Mutations in a minibinder against segregation and condensation protein B

The target was segregation and condensation protein B from Hypnocyclicus thermotrophus.

Target sequence: MLNELEAILFLKAKDISMKELANFFELDIEDMKRALFQLKELRKDNGINVKIENEKVSLVTNPNCGEAVYRYFNPEVKPKKLSRAAFETLTIIAYNGPITKSEIEKIRGVNVDGVVSSLHEKKLVKVVGKAEKIGNPNLYEVTEDFCAYLNINSLEELPNYREIREKIKENQENKNNKDGEEIGKNKN

Starting binder: MSEQRKLAIAAFLSLEALLAGKKPPKTLEEVERAVEEYAATTGGEMAKGMTPEDIEEIFDLVSADDDQ

In silico complex, binder last:
Amino acid sequence: MLNELEAILFLKAKDISMKELANFFELDIEDMKRALFQLKELRKDNGINVKIENEKVSLVTNPNCGEAVYRYFNPEVKPKKLSRAAFETLTIIAYNGPITKSEIEKIRGVNVDGVVSSLHEKKLVKVVGKAEKIGNPNLYEVTEDFCAYLNINSLEELPNYREIREKIKENQENKNNKDGEEIGKNKN
Amino acid sequence: MSEQRKLAIAAFLSLEALLAGKKPPKTLEEVERAVEEYAATTGGEMAKGMTPEDIEEIFDLVSADDDQ
């Protein structure tokens, strides 16, 4: 079963719900979880790992291979060659995304059109939607190539990620109670 | 200085250390030095109006992980 499970995950190339797998193998959800966890443990030191998140399962590259994978698919991009301005902007997008260019400019205090365009060309950031503001500006996030660049599987692995994002949310709420912030902008 | 800028500087220092294969700054003096170096380069606008209290808040943020 574990080999068949791995083969299915490989060919699916996207996450699959645990319920879908349990139904296919005619297992209850607890037995399916047990098999998936066993497969994850078997693969933990391999180049391909099992990711289990939000009741969904997928195959992912091991984070310790991320730099090599990034270089292979991005041979003209050299991560240690990013300008300091590009790295600052990339960091803001990583911790604050989804975010618009004007929001990045508010934090940085300078125009970011060129830097964001460069990061997009390097496939480190992508457009993920449009903001509900005048002009419907693009919303940016970092990409899976960014995660490979850092040898991580998800943004949760960024240093201080949870703490900093919680503070970002708290500060937006606190500013609604102080001068100069918009009232009721709790989530949009 | 704005809270969003403090958070962005804390994130930058944390991520820069990770990419360099170094431990994040662990003491207030180390954070002060890192912030001063950041401000002296392309980060001058981000660091504009920084106070000693701002540096202490950045220190608290970057040291919160118990040195992971």
């Amino acid at each position: 079963m574990l080999n068949e499970l791995e083969a299915i995950l490989f060919l699916k190339a996207k996450d699959i719900s645990m319920k879908e797998l349990a139904n296919f193998f005619e297992l209850d959800i607890e037995d399916m979880k047990r098999a998936l966890f066993q497969l994850k443990e078997l693969r933990k030191d391999n180049g391909i790992n099992v990711k289990i998140e939000n009741e969904k399962v997928s195959l992912v590259t091991n984070p310790n291979c991320g730099e090599a994978v990034y270089r292979y698919f991005n041979p003209e991009v050299k991560p240690k060659k990013l300008s300091r301005a590009a790295f600052e902007t990339l960091t803001i997008i990583a911790y604050n995304g989804p975010i618009t260019k004007s929001e990045i400019e508010k934090i940085r205090g300078v125009n970011v059109d060129g830097v964001v365009s460069s990061l997009h060309e390097k496939k480190l950031v992508k457009v993920v939607g449009k903001a509900e503001k005048i002009g419907n500006p693009n919303l940016y996030e970092v990409t899976e190539d960014f995660c490979a660049y850092l040898n991580i599987n998800s943004l949760e692995e960024l240093p201080n990620y949870r703490e900093i994002r919680e503070k970002i949310k708290e500060n937006q709420e606190n500013k609604n109670n102080k001068d100069g912030e918009e009232i009721g902008k709790n989530k949009n | 200085m704005s809270e969003q800028r403090k958070l962005a500087i804390a994130a930058f220092l944390s991520l820069e250390a990770l990419l360099a294969g170094k431990k994040p700054p662990k003491t207030l003096e180390e954070v002060e030095r890192a912030v001063e170096e950041y401000a002296a380069t392309t980060g001058g606008e981000m660091a504009k109006g920084m106070t000693p209290e701002d540096i202490e808040e950045i220190f608290d943020l970057v040291s919160a992980d118990d040195d992971q």

Every structure described here, and every gain, loss or lack of change in binding, was a computational estimate rather than a measurement.

The first variant was F12Y+D65A. The binder's Phe12, in helix 1, had packed on the target's Arg84, Phe87 and Glu88, while its loop residue Asp65 had hydrogen-bonded to the target's Asn160 backbone and lain near Glu163. Predicted engagement improved, and the variant became the parent for further mutations. Tyr12 kept the packing on Phe87 and Glu88 and hydrogen-bonded to Arg84, whereas Ala65 made little contact. Either the added hydroxyl or relief of repulsion between two carboxylates could have helped.

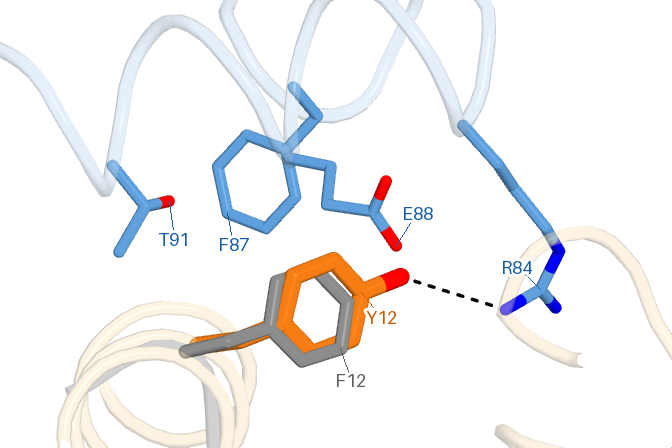
F12Y beside the target's Arg84, Phe87, Glu88 and Thr91, with the old side chain gray, the new one orange and target residues blue. Here and below, any dashes link polar atoms that lie close in one sampled model; the text follows the consensus of the predictions, so the two can differ.

L15Y replaced a helix 1 leucine that rested on the target's Phe87, Thr91 and Leu150. Modelled binding fell sharply, and no reliable pose emerged. This largely nonpolar site probably could not accommodate a longer aromatic side chain with a polar tip.

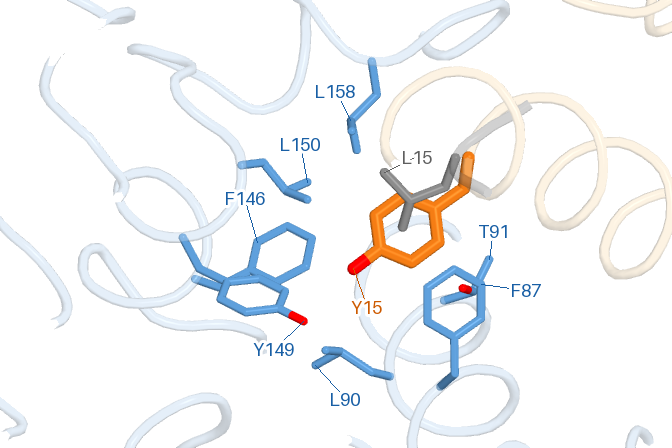
L15Y among the target's Phe87, Thr91, Leu150 and neighboring residues.

L61F altered a helix 3 residue that lay against the target's Lys167. The resulting binder was predicted to grip much less firmly than the parent. Phe61 still met Lys167, and the binder's Met46 lost contact with the target's Ile107, but these differences hardly explained so large a loss.

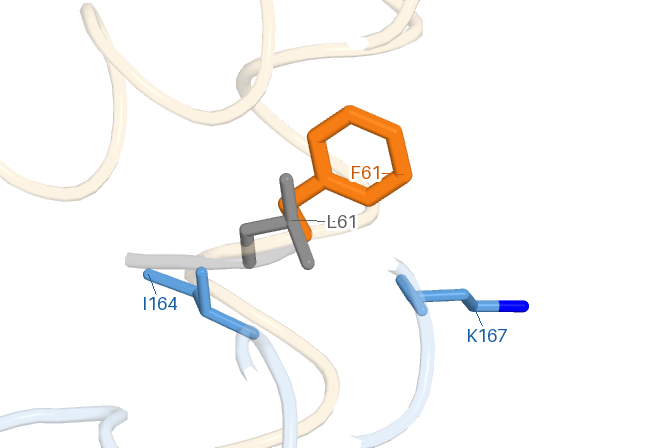
L61F beside the target's Ile164 and Lys167.

E3Y+A11L+L18I+D67A came next. In helix 1, Glu3 had grazed the target's Asn171, Ala11 had packed on Tyr95 and Leu18 on Pro159; Asp67 had no steady partner. The calculations suggested weaker binding, and the pose changed. Tyr3 now met the target's Pro79, Leu11 met Phe87 and Thr91, and Ile18 met Glu88, while Ala67 remained free. Extra bulk at position 11 may have displaced the helix, although no mutation was tested alone.

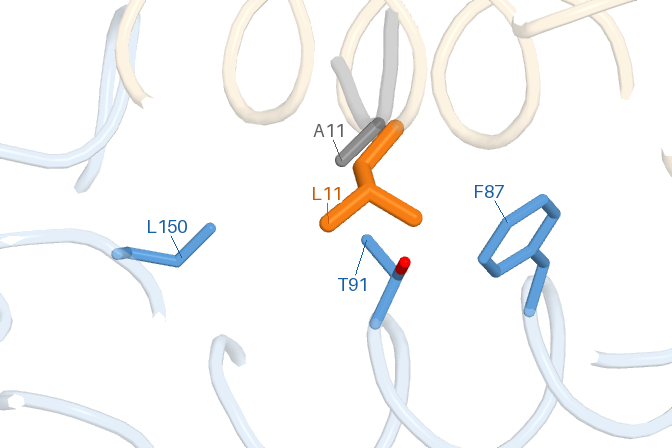
A11L near the target's Phe87, Thr91 and Leu150, with the old binder laid onto the new pose.

S14L changed a helix 1 serine that touched the target's Pro159 and hydrogen-bonded to Asn160. The variant outperformed the parent in the prediction and replaced it. Leu14 packed on both residues, suggesting that covering this loop with nonpolar surface was worth more than a hydrogen bond that water could also supply.

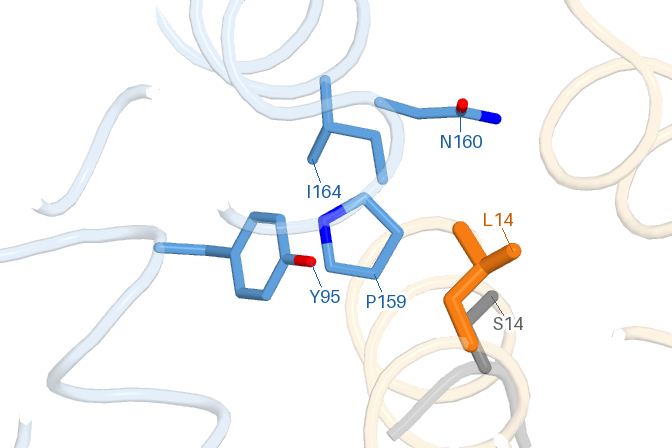
S14L beside the target's Tyr95, Pro159, Asn160 and Ile164.

Q4E+T41S+G44S+E45L spanned helix 1, helix 2 and the following loop. Gln4 had packed on the target's Ile107 and hydrogen-bonded to Lys175, and Thr41 had bonded to and packed on Arg84. Gly44 had no steady contact, and Glu45 only brushed the target's Arg108, Gly109 and Val110. The computed effect on engagement was favorable, and all four mutations were carried forward.

Glu4 kept Ile107 but lost the Lys175 bond, and Ser41 preserved the Arg84 contacts. Ser44 hydrogen-bonded to the target's Glu88 and packed on Arg108, while Leu45 formed a backbone-to-backbone bond with Arg108 and rested on Gly109. The binder's Thr42 also gained a bond to Glu88, though its Ala8 lost contact with Ile92. A better-anchored loop was a plausible cause, but no single mutation could be credited.

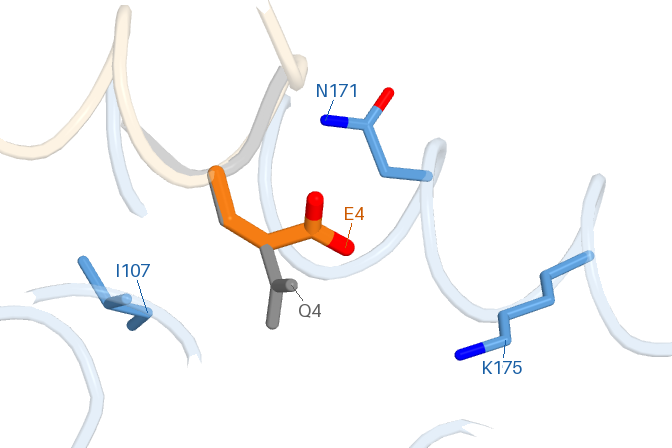
Q4E near the target's Ile107, Asn171 and Lys175.

In Y38K+S41D+S44T+A64W, the replaced Tyr38 of helix 2 and Ser44 had hydrogen-bonded to the target's Glu88, and Ser41 to Arg84. Ala64, in helix 3, had scarcely reached the target's Asn160 and Glu163. Binding dropped in the model. Lys38 shifted to Arg84, Asp41 and Thr44 made only faint contact, and Trp64 packed on Glu163. The binder's Arg5 also lost its hold on Ile107. New packing apparently failed to repay the lost hydroxyl bonds, even though the new charges looked complementary to Glu88 and Arg84.

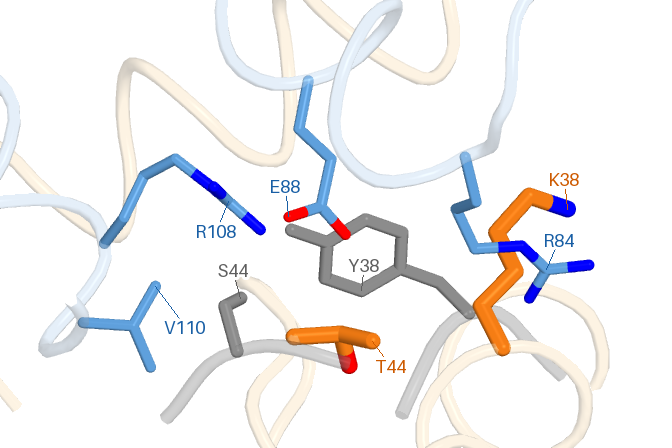
S44T and Y38K near the target's Arg84, Glu88, Arg108 and Val110.

L18V+A64L changed the leucine on the target's Pro159 and the alanine near Asn160 and Glu163. This binder was expected to hold less firmly than the parent. Val18 still touched Pro159, Leu64 packed on Glu163 and Lys167, and the binder's Ser44 left Arg108. With packing also gained elsewhere, the contacts offered no clear explanation.

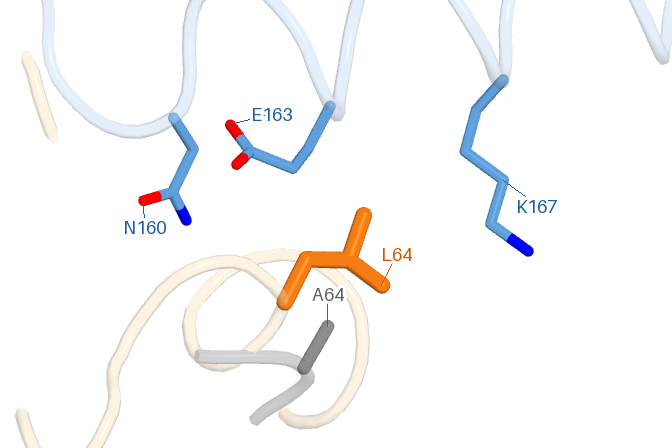
A64L beside the target's Asn160, Glu163 and Lys167.

L14I+A20V involved Leu14, which covered the target's Pro159 and Asn160, and Ala20, a helix 1 residue without steady contact. The estimate pointed to much weaker binding. Ile14 retained only Pro159, and Val20 found no partner. The binder's loop also lost its bonds from Thr42 to Glu88 and from Leu45 to Arg108. Both new residues were beta-branched, a shape that helices tolerate less well, and either might have disturbed the fit.

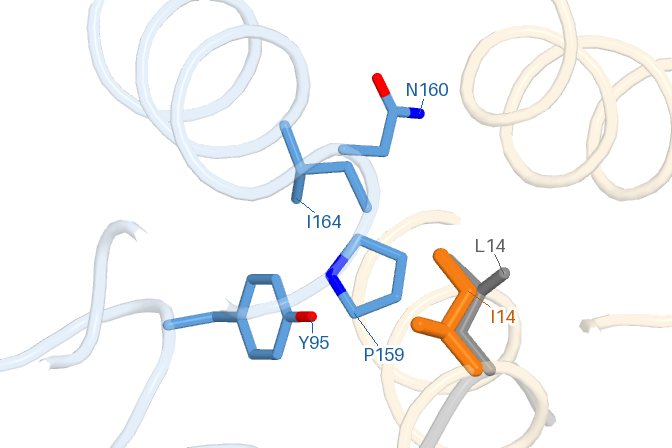
L14I beside the target's Tyr95, Pro159, Asn160 and Ile164.

E16Y replaced a helix 1 glutamate that, in this parent, only skimmed the target's Arg84 and Phe87. The variant fell short of the parent in the calculation. Tyr16 packed on Phe87, but the same Thr42 and Leu45 bonds disappeared. Their loss, or removal of a negative charge near Arg84, may have outweighed the aromatic contact.

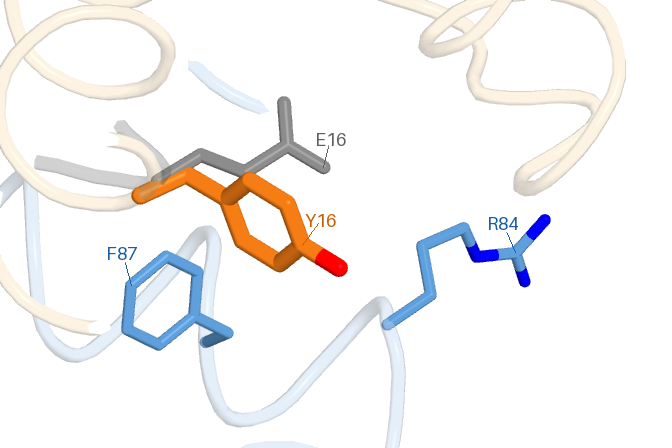
E16Y beside the target's Arg84 and Phe87.

L15I+M46L altered Leu15, on the target's Phe87, Thr91 and Leu150, and the loop residue Met46, on Glu88, Ile107 and Arg108. Predicted engagement was reduced. Ile15 kept its partners and added Tyr95 and Leu158, but Leu46 no longer reached Arg108, nor did the binder's Ser44 and Leu45. Methionine's length and flexibility may have helped seat the loop, although the isoleucine could also have been responsible.

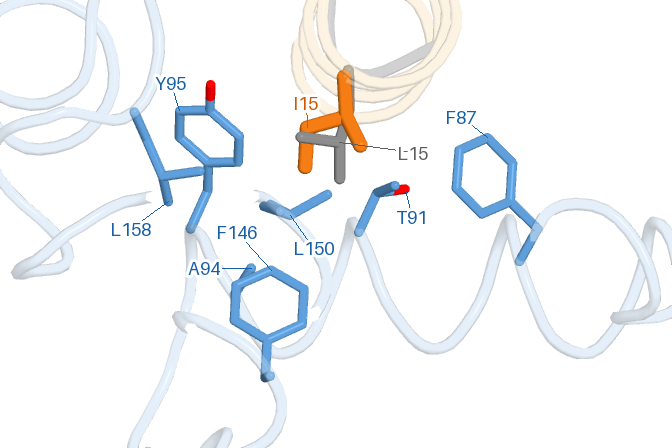
L15I among the target's Phe87, Thr91, Tyr95, Leu150 and Leu158.

A11E+Y12R+S41T+L61W touched all three helices. Ala11 had packed on the target's Tyr95, Tyr12 on Phe87 and Glu88, and Leu61 on Lys167, while Ser41 had bonded to Arg84. Modelled binding dropped steeply. Glu11 hydrogen-bonded to the target's Asn96, Arg12 formed a salt bridge with Glu88, Thr41 kept the Arg84 bond, and Trp61 added packing on Glu163 and Ile164. However, Arg12 sat near the like-charged Arg84, and Glu11 pressed a carboxylate against Tyr95 and Ile164. These costs may have dominated, along with an aromatic ring at position 61, which had already fared badly alone.

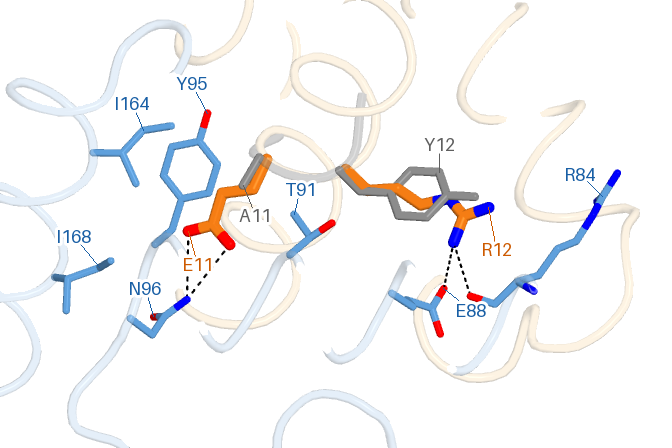
Y12R and A11E near the target's Arg84, Glu88, Tyr95, Asn96 and Ile164.

A8H+V62N changed Ala8 in helix 1, which lightly touched the target's Thr91, Ile92 and Ile107, and Val62 in helix 3, whose backbone bonded to Asn160. The computed grip was far weaker than the parent's, and the complex could not be placed with confidence. Histidine may have crowded the interface, or asparagine may have unsettled helix 3.

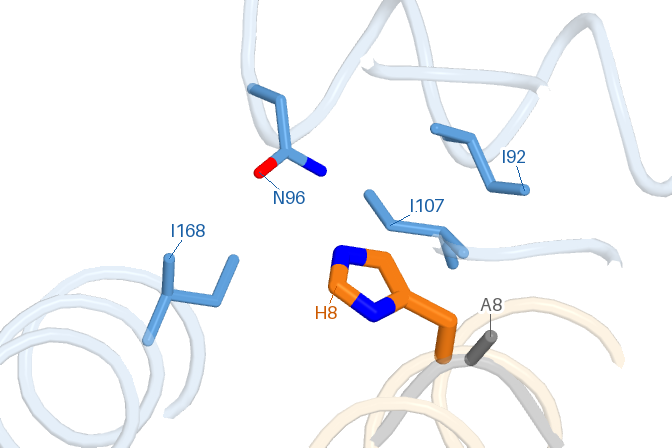
A8H near the target's Ile92, Asn96, Ile107 and Ile168.

A11K+L15T+L18M+Y38F replaced the residues facing the target's Tyr95, the Phe87 patch, Pro159 and Glu88, respectively. Binding was expected to weaken greatly, and no dependable pose was found. A charge at position 11, reduced nonpolar surface at 15 and loss of the Tyr38 hydroxyl were all plausible liabilities, but could not be separated.

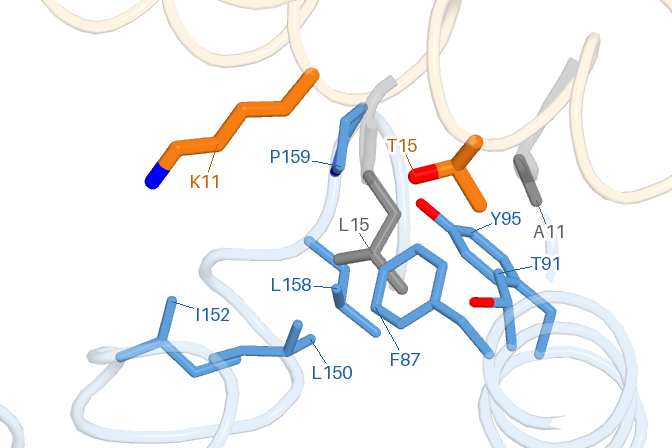
L15T and A11K near the target's Phe87, Thr91, Tyr95, Leu150 and Pro159.

L14S restored serine where leucine had packed on the target's Pro159 and Asn160. The variant underperformed the parent in the model. Ser14 regained the Asn160 hydrogen bond, and the binder's Leu19 lost contact with Pro79. The reversal supported the inference that leucine's packing was worth more than that bond.

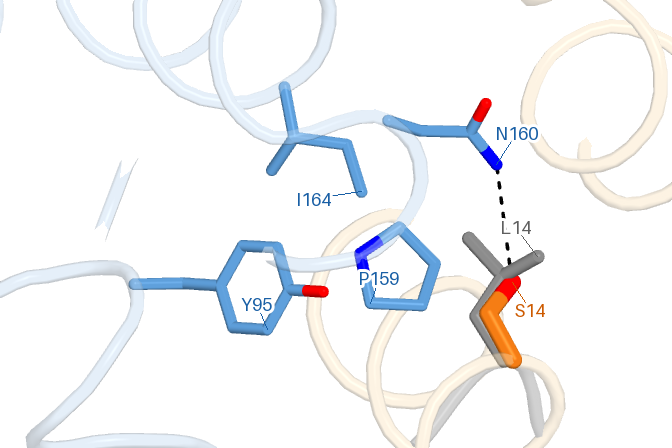
L14S beside the target's Tyr95, Pro159, Asn160 and Ile164.

A11V+Y12R changed the alanine against the target's Tyr95 and the tyrosine on Phe87 and Glu88. Predicted engagement was greatly reduced, with no trustworthy pose. Valine may have been too bulky, or arginine may have been repelled by the target's Arg84.

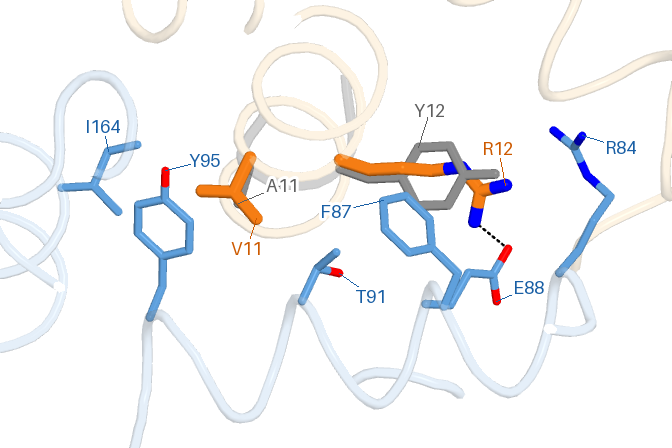
Y12R and A11V near the target's Arg84, Phe87, Glu88 and Tyr95.

The best design overall carried Q4E+F12Y+S14L+T41S+G44S+E45L+D65A. It had a confidently modelled interface and was predicted to bind far better than the starting binder.

Final binder: MSEERKLAIAAYLLLEALLAGKKPPKTLEEVERAVEEYAASTGSLMAKGMTPEDIEEIFDLVSAADDQ

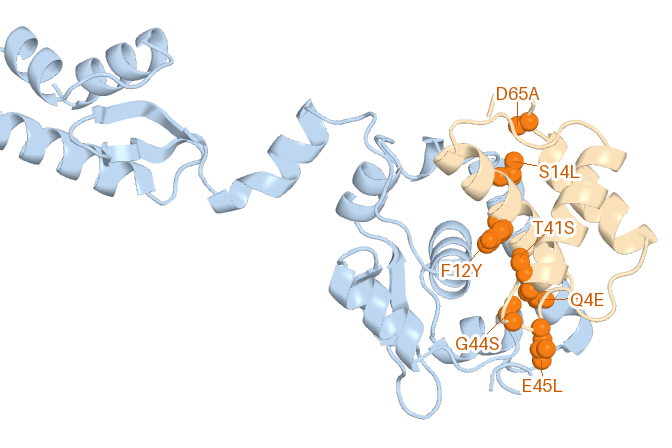
The final complex, with the target pale blue, the binder pale orange and side chains differing from the start shown as orange spheres.

For this target, the predictions favored a largely nonpolar face on the binder's helix 1: Leu14 and Leu18 over the target's Pro159, and Leu15 and Leu19 against Phe87 and Leu150. Tyr12 packed on Phe87 and Glu88, though its early bond to Arg84 did not persist. Alanine was favored at positions 8 and 11, with the caveat that larger residues were tried only in combinations.

Beside this face, the predictions favored neutral hydroxyl groups, with the binder's Tyr38, Thr42 and Ser44 bonding to the target's Glu88, and Ser41 to Arg84. The binder's Arg5, Leu45 and Met46 held the target's Ile107 to Gly109 segment, and its Leu7 and Leu61 lay on Lys167. The predictions disfavored tyrosine at binder positions 15 and 16, phenylalanine at 61, serine at 14, and combinations placing a charge at 11 or 12. Added packing was not enough in itself, and it often accompanied weaker predicted binding when the binder's loop lost its hold on the target's Glu88 or Arg108.